Q: What is the target, and where does the binder sit on it?

A: The target is blasticidin-S deaminase from Alphaproteobacteria. The site combines a helix near its N-terminus with neighbouring strands and loops. All structures and outcomes here are computed predictions, not laboratory measurements.

Q: The target sequence is: MSPDDAALIEAATATLARHYRPLWHTIAAAIRGRDGRIWTGLHLGATVGRLSICAEAVALGRAILEGDGAIDTMVAVRHPKPDEAERTPAVVSPCGACREMILDFDPTAHVIVPSADGSGLRRVPATLLLPVPYRR

The starting binder, a 119-residue nanobody, is: EVQLVESGGGVVQPGGSLRLSCAASGSISSFLLMAWYRQAPGKQRELVALILSSGSIDSADSVKGRFTISRVNAKDTVYLQMNSLRPEDTALYYCYMIELRGSRLPAYWGQGTLVTVSS

Co-folded model of the target and the binder:
């Protein structure tokens, strides 16, 4: 794992540590732009579930507003909910909606995801996560 | 499994200083994030300061300029230097650490050390 990827995971983890609030802020994401700057975002939980916003989208919004809008690499970390048997936070893959969003905004993006066997992390092209994206 | 043991808490007058220590049962050089949290009676636990494996530091606005987090990897110990203490700093202070193990981010808490700033 590269130093830049470790720094990105650190940024997402620190964001979660600072802001974790059960049910409201349970996932943090970090995006490294092409210029090397890091933008973070929080999952925005909501009483009305369809209004919840993925941490990745919040981070991307910041990268667009304040950065170069590029996704060189993205990562997300999740804290288990209070009622889960698992108590350990983990790096998580983006959901399907976020996979579509990532490719819409940067077709050359990479994402740090758990390896298939669960033993480590991989930095992969977003196209591997969504090989046949929705197209009109 | 890593265990964290805090020490250095006590009773101090306003304006005084304390240094908290958190000794880890294993190497802290592999940890991604190390932090101090505090919880005052009747309040939610809050982040006080953190240090990342990169050496980057951040602290809560309420303690900036007064509290400094540091680490000594050779001693597997994280410190919180608390200066210019105020009655509102009275709380149970917890050490917290996160490591990266595979895709998992196991987190460890200490038992807490009490800091009382007498009015």
């Amino acid at each position: 794992m590269s130093p830049d990827d470790a720094a990105l995971i650190e940024a997402a983890t620190a964001t979660l540590a600072r802001h974790y609030r059960p049910l409201w802020h349970t996932i943090a994401a970090a995006i490294r732009g092409r210029d090397g700057r890091i933008w973070t975002g929080l999952h925005l939980g909501a009483t009305v579930g369809r209004l919840s916003i993925c941490a990745e989208a919040v981070a991307l919004g910041r990268a667009i507003l304040e950065g170069d809008g590029a996704i060189d690499t993205m990562v997300a970390v999740r804290h288990p909910k209070p009622d889960e048997a698992e108590r350990t936070p983990a790096v998580v893959s983006p959901c399907g909606a976020c996979r579509e969003m990532i490719l819409d905004f940067d077709p050359t993006a990479h994402v740090i995801v758990p390896s298939a066997d669960g033993s480590g992390l991989r930095r992969v092209p977003a196209t591997l996560l969504l090989p046949v994206p929705y197209r009109r | 499994e890593v265990q964290l043991v805090e020490s250095g808490g006590g009773v101090v007058q306003p304006g005084g200083s304390l240094r908290l220590s958190c000794a880890a049962s294993g190497s802290i050089s592999s940890f991604l994030l190390m932090a101090w949290y505090r919880q005052a009676p009747g309040k939610q636990r809050e982040l006080v300061a953190l240090i990342l494996s990169s050496g980057s530091i951040d602290s809560a606005d309420s303690v900036k300029g007064r509290f400094t987090i540091s680490r000594v990897n050779a001693k597997d110990t994280v410190y919180l230097q608390m200066n210019s203490l105020r009655p509102e700093d009275t709380a149970l202070y917890y050490c917290y650490m996160i490591e990266l193990r595979g895709s998992r981010l196991p987190a460890y808490w200490g038992q807490g050390t009490l800091v009382t700033v007498s009015s």

Numbering each chain sequentially, without an antibody scheme, how do they meet?

A: The binder's CDR1 and CDR2 cover the helix: its Ser53 and Ser54 hydrogen-bond to target Glu10, and its Asp58 forms a salt bridge with target Arg18. In CDR3, Ser103 and Leu105 pair backbones with target Val91 and Pro89, while Arg104 forms a salt bridge with target Glu86. This design is the first incumbent, the running best on which each mutant is built.

Q: What do the binder replacements S54T, G102S and S103K do?

A: They give a far poorer predicted binder. Ser102 gains a hydrogen bond to the backbone of target Gly118, but position 54 loses its bond to target Glu10. The pose shifts, taking binder Leu33 off target Thr13 and Ala14. The long lysine may be hard to accommodate.

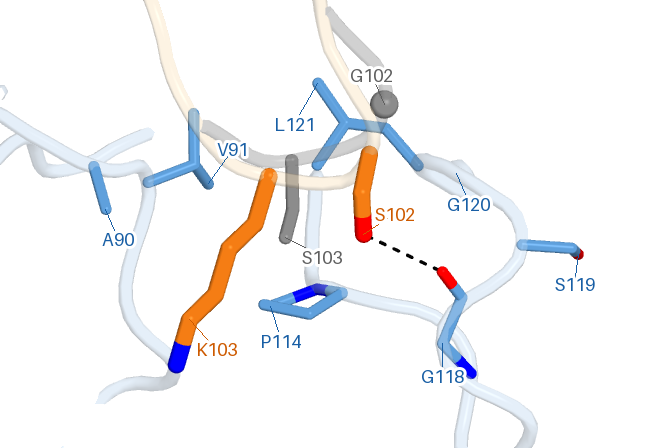
S103K and G102S near target Val91, Pro114 and Gly118, with old side chains gray, new ones orange and target residues blue. Dashes in these pictures mark polar contacts in a single prediction; the text follows the consensus of the predictions, so the two can differ.

Q: And S53F, S59N and G102D?

A: This mutant is far inferior by the score. Phe53 reaches target Glu10 through packing and a backbone bond, and Asp102 touches target Ser119. Losses elsewhere may outweigh that, including the salt bridge to target Glu86 and binder Tyr37's bond to target Ala17.

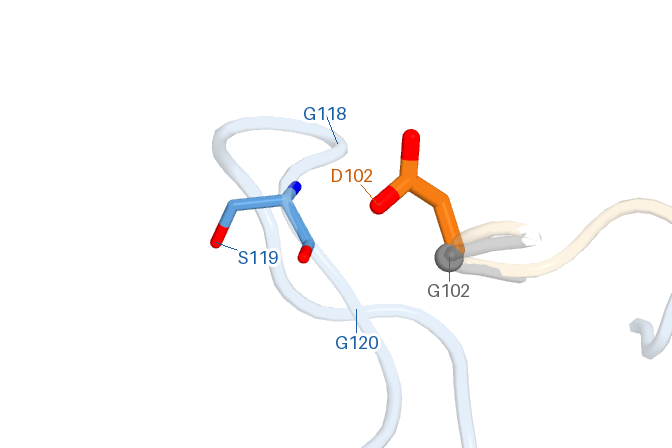
G102D beside target Gly118, Ser119 and Gly120.

Q: How about D58W, R104Q and L105D?

A: Predicted binding is far poorer. No reliable pose emerges, so the new contacts are unknown. The likely cause is removing both salt bridges while putting a charge where leucine lay against target Val77, Pro89 and Ala90.

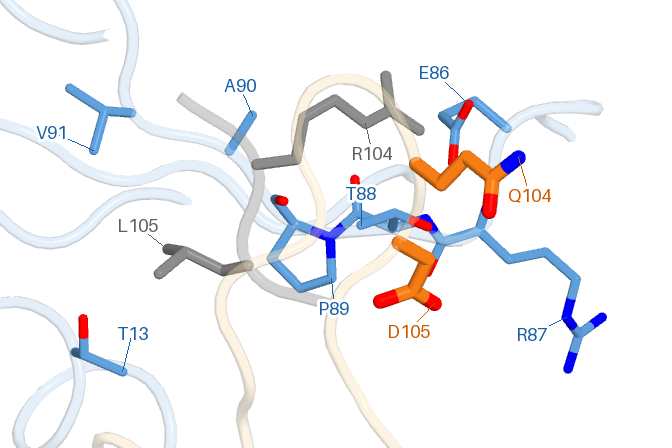
L105D and R104Q laid onto the incumbent's pose, near target Glu86, Thr88 and Pro89.

Q: What comes of L32Y, R104K and L105E?

A: The result is inferior by the score. Lys104 keeps arginine's contacts, and Tyr32 lies against target Ile9 and Glu10. Glu105 hydrogen-bonds to target Thr13 but leaves target Val77 and Ala90, suggesting that a carboxylate suits this nonpolar patch poorly.

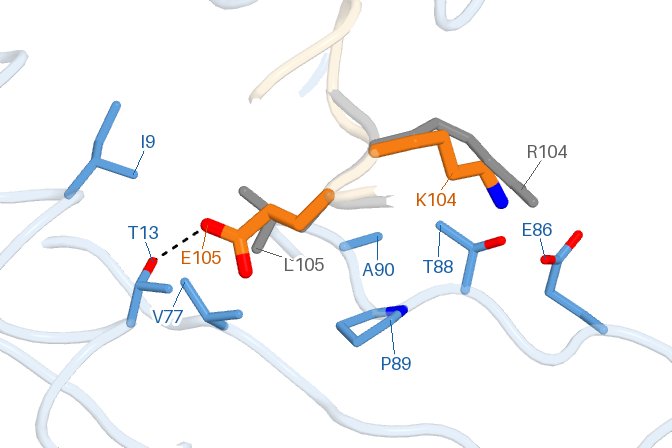
L105E and R104K with target Thr13, Val77, Glu86 and Pro89.

Q: And L33M, S59T and L105I?

A: They make a poorer predicted binder. Met33 loses leucine's contact with target Thr13. Ile105 keeps the backbone bond to target Pro89 but trades target Ala90 for Thr13. Shape may therefore matter as well as hydrophobicity.

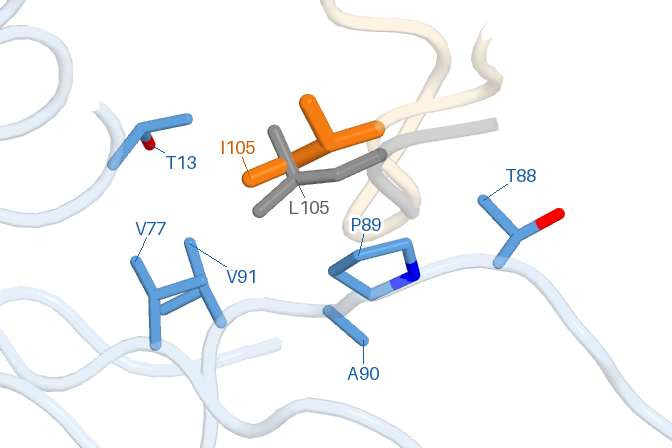
L105I among target Thr13, Val77, Pro89 and Ala90.

Q: How do L32H, S53Y and G102F fare?

A: By the score, they are far inferior. His32 adds hydrogen bonds to the target helix, and Phe102 rests on target Ser119 and Gly120. However, Tyr53 loses serine's bond to target Glu10, and the bridge to target Glu86 disappears. The new contacts apparently do not compensate.

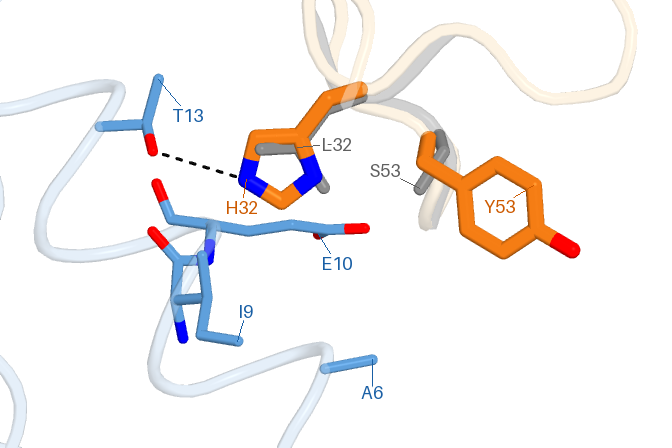
L32H and S53Y beside target Ile9, Glu10 and Thr13.

Q: What about S54N with P106T?

A: The mutant is about level with the incumbent, which stays. Asn54 only grazes target Glu10, as Thr106 does target Thr88. Gains elsewhere, including a backbone bond from binder Ser53 to that glutamate, may offset the lost contacts.

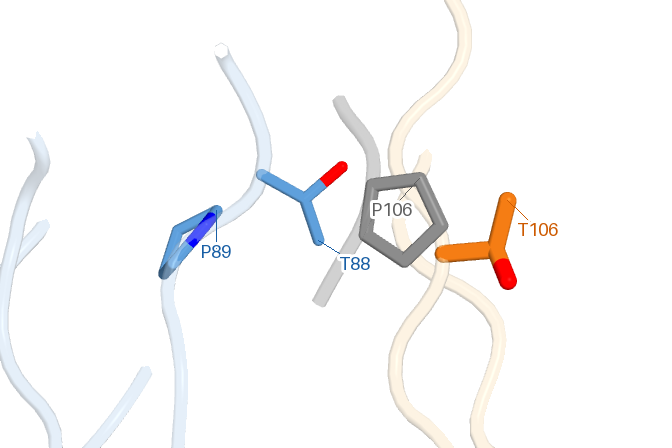
P106T next to target Thr88 and Pro89.

Q: And I28D, S103T and P106V?

A: This is a poorer predicted binder. Position 103 abandons its backbone pairing with target Val91 and bonds to target Ser119 and Leu121 instead. Val106 hardly reaches target Thr88, and the bridge to target Glu86 goes, suggesting a displaced CDR3. Position 28 has no lasting contact either way.

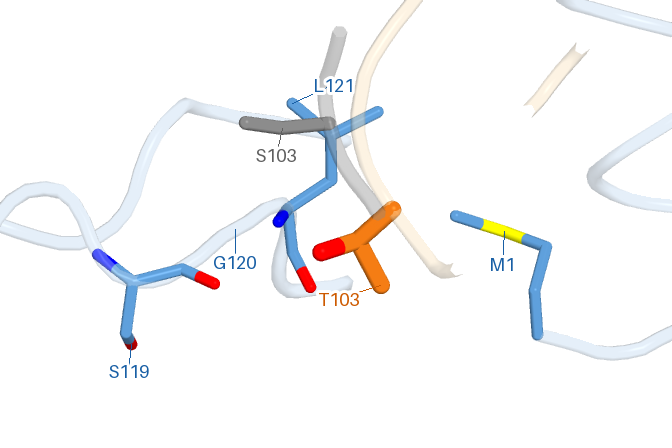
S103T near target Ser119, Gly120 and Leu121, with the old binder laid onto the new pose.

Q: What do S103A and R104K give?

A: They give a better predicted binder, which becomes the incumbent. Ala103 retains the backbone bond to target Val91 and the packing against target Pro114, while Lys104 still pairs with target Glu86. Binder Ser54 adds a backbone bond to target Glu10. Small size at 103 and positive charge at 104 seem sufficient, though neither replacement can be credited alone.

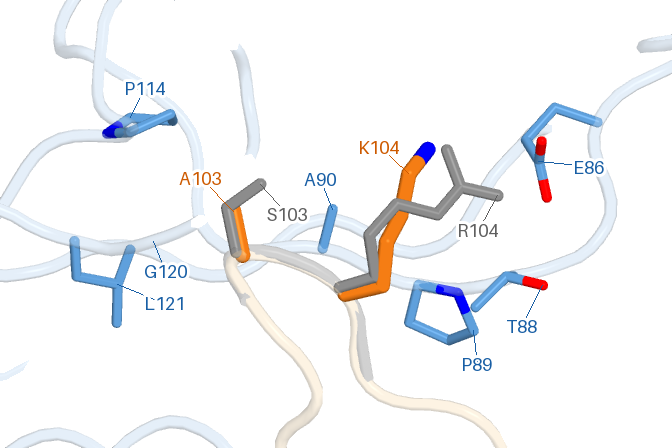
S103A and R104K with target Glu86, Thr88 and Pro114.

Q: From there, what about A103D and K104T?

A: That pair is far inferior by the score. Asp103 switches its backbone bond from target Val91 to Leu121, and Thr104 reaches neither target Glu86 nor Thr88. Binder Pro106 also leaves that threonine, so CDR3 appears to slip from its seat.

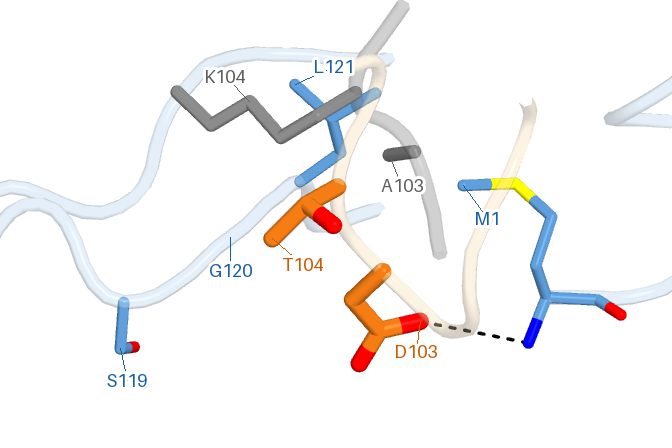
A103D and K104T near target Ser119, Gly120 and Leu121, with the old binder laid onto the new pose.

Q: And S30G, L32I and E99L?

A: The mutant is superior by the score, and all three replacements carry forward. Ile32 lies against target Glu10 and Thr13, where the previous incumbent's leucine meets only the glutamate. A closer fit on the helix is plausible. Positions 30 and 99 make no stable contact before or after, but could act indirectly.

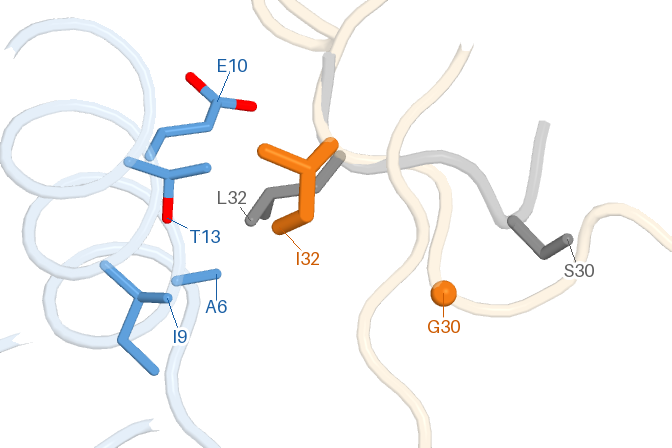
L32I and S30G near target Ile9, Glu10 and Thr13.

Q: How does L50W with K104I compare?

A: It is a far poorer predicted binder. Trp50 rests against target Arg18 as leucine does. Ile104 still touches target Thr88 but cannot form the salt bridge with target Glu86. That loss is a likely cause, although tryptophan's bulk may contribute.

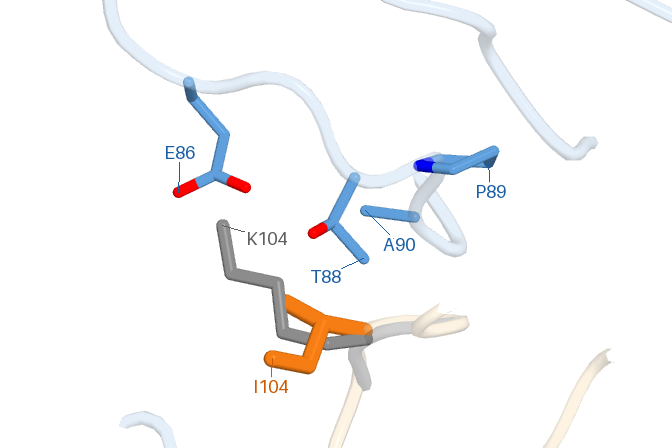
K104I beside target Glu86 and Thr88.

Q: What follows from S53K and A107E?

A: Predicted binding is better, and both join the incumbent. Lys53 gives up serine's hydrogen bonds to target Glu10. Glu107, however, hydrogen-bonds to target His79 and lies against target Pro89, where alanine has no lasting contact. The longer side chain seems to extend the interface.

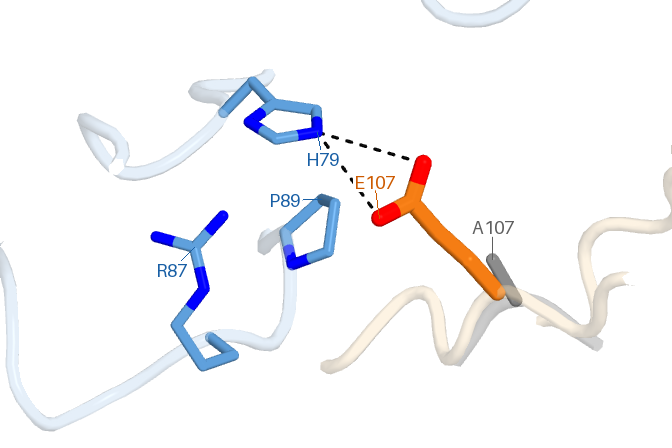
A107E with target His79, Arg87 and Pro89.

Q: And I28T, K53S and S56G?

A: By the score, little changes, so the incumbent stands. Ser53 recovers its bonds to target Glu10, while positions 28 and 56 stay out of the interface. Those bonds may be worth little here, unless the other replacements mask a gain.

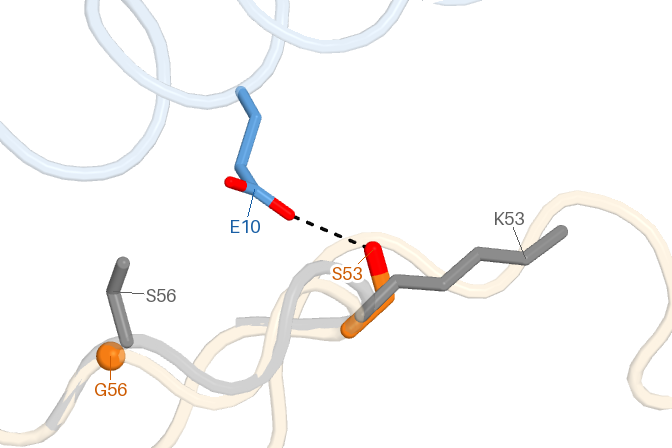
K53S and S56G with target Glu10.

Q: What about F31L, L52E and S56G?

A: This mutant is superior by the score and becomes the incumbent. The contacts do not explain why. Glu52 keeps leucine's packing against target Glu10 and Ala14 but brings two negative charges close together. The hydrogen bonds to target Ala17 and His79 are lost, and positions 31 and 56 still have no stable contact.

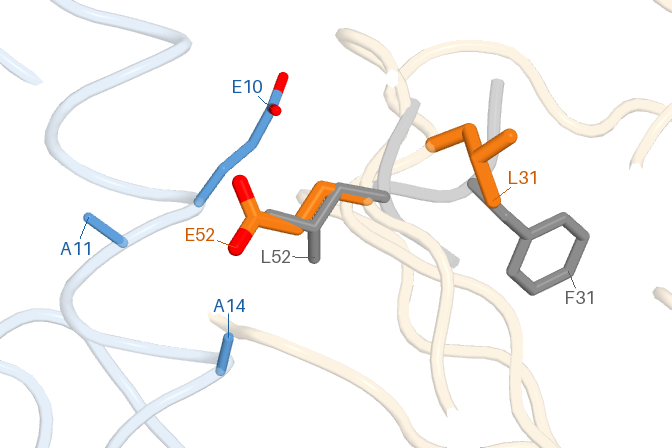
L52E and F31L with target Glu10, Ala11 and Ala14.

Q: How do K53T and P106M do?

A: They yield a poorer predicted binder. Thr53 gains a hydrogen bond to target Glu10, but Met106 scarcely meets target Thr88. Proline's packing or rigidity may be missed, although its earlier replacement by threonine, alongside S54N, is tolerated.

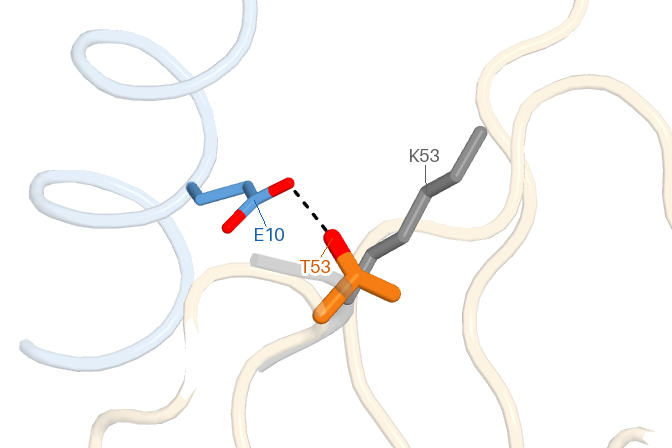
K53T beside target Glu10.

Q: And D58N with L100G?

A: The pair is inferior by the score. Asn58 holds target Arg18 with a hydrogen bond in place of a salt bridge, and Gly100 loses leucine's packing against target Met1 and Leu121. Either loss could outweigh binder Glu107's renewed bond to target His79.

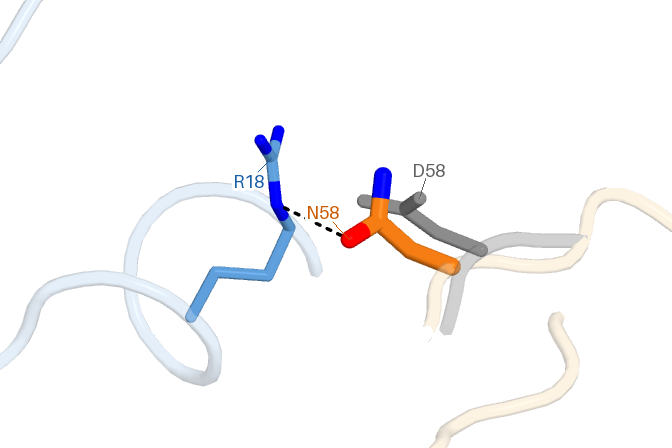
D58N facing target Arg18.

Q: What do I32A and E52D do?

A: They make a far poorer predicted binder. Ala32 loses target Thr13 and only brushes target Glu10. Asp52 keeps a like charge near that glutamate without the packing, and binder Ser54 loses its bonds to it. Both new side chains are probably too short to cover the helix.

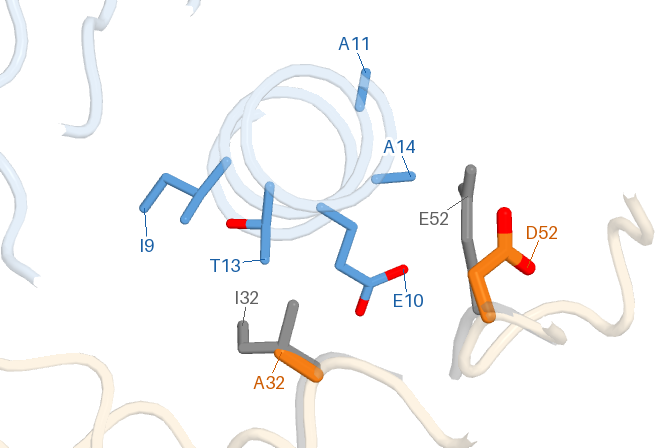
E52D and I32A near target Glu10, Thr13 and Ala14.

Q: Which design is best overall?

A: The incumbent carrying S30G, F31L, L32I, L52E, S53K, S56G, E99L, S103A, R104K and A107E. It is a far better predicted binder than the start, and its interface is modelled with confidence.

Its sequence is: EVQLVESGGGVVQPGGSLRLSCAASGSISGLILMAWYRQAPGKQRELVALIEKSGGIDSADSVKGRFTISRVNAKDTVYLQMNSLRPEDTALYYCYMILLRGAKLPEYWGQGTLVTVSS

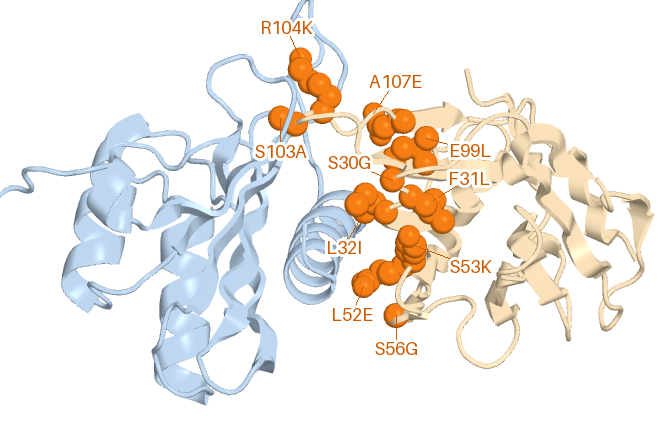
The whole final complex, with the target pale blue, the binder pale orange and side chains that differ from the start as orange spheres.

Q: What does this target want from a binder?

A: On the helix, the predictions favor aliphatic side chains at binder positions 32, 33 and 98, covering target Glu10, Thr13 and Ala14. They also favor enough length at 52 to pack there, Ser54 bonding to target Glu10, and Asp58 opposite target Arg18.

In CDR3, they favor leucines at 100 and 105 for the nonpolar patches, and a small residue at 103, with backbone pairing to target Val91 and Pro89 intact. Lysine or arginine is favored at 104, near target Glu86, although the final model shows only its packing against target Thr88. Pro106 and Glu107 complete the binder's contact with that loop.

Since the replacements come in groups, the cautions are inferences. The predictions favor avoiding acids at 105, larger residues at 102 and 103, neutral ones at 104, aromatics at 53, and shortened side chains at 32, 52 and 100.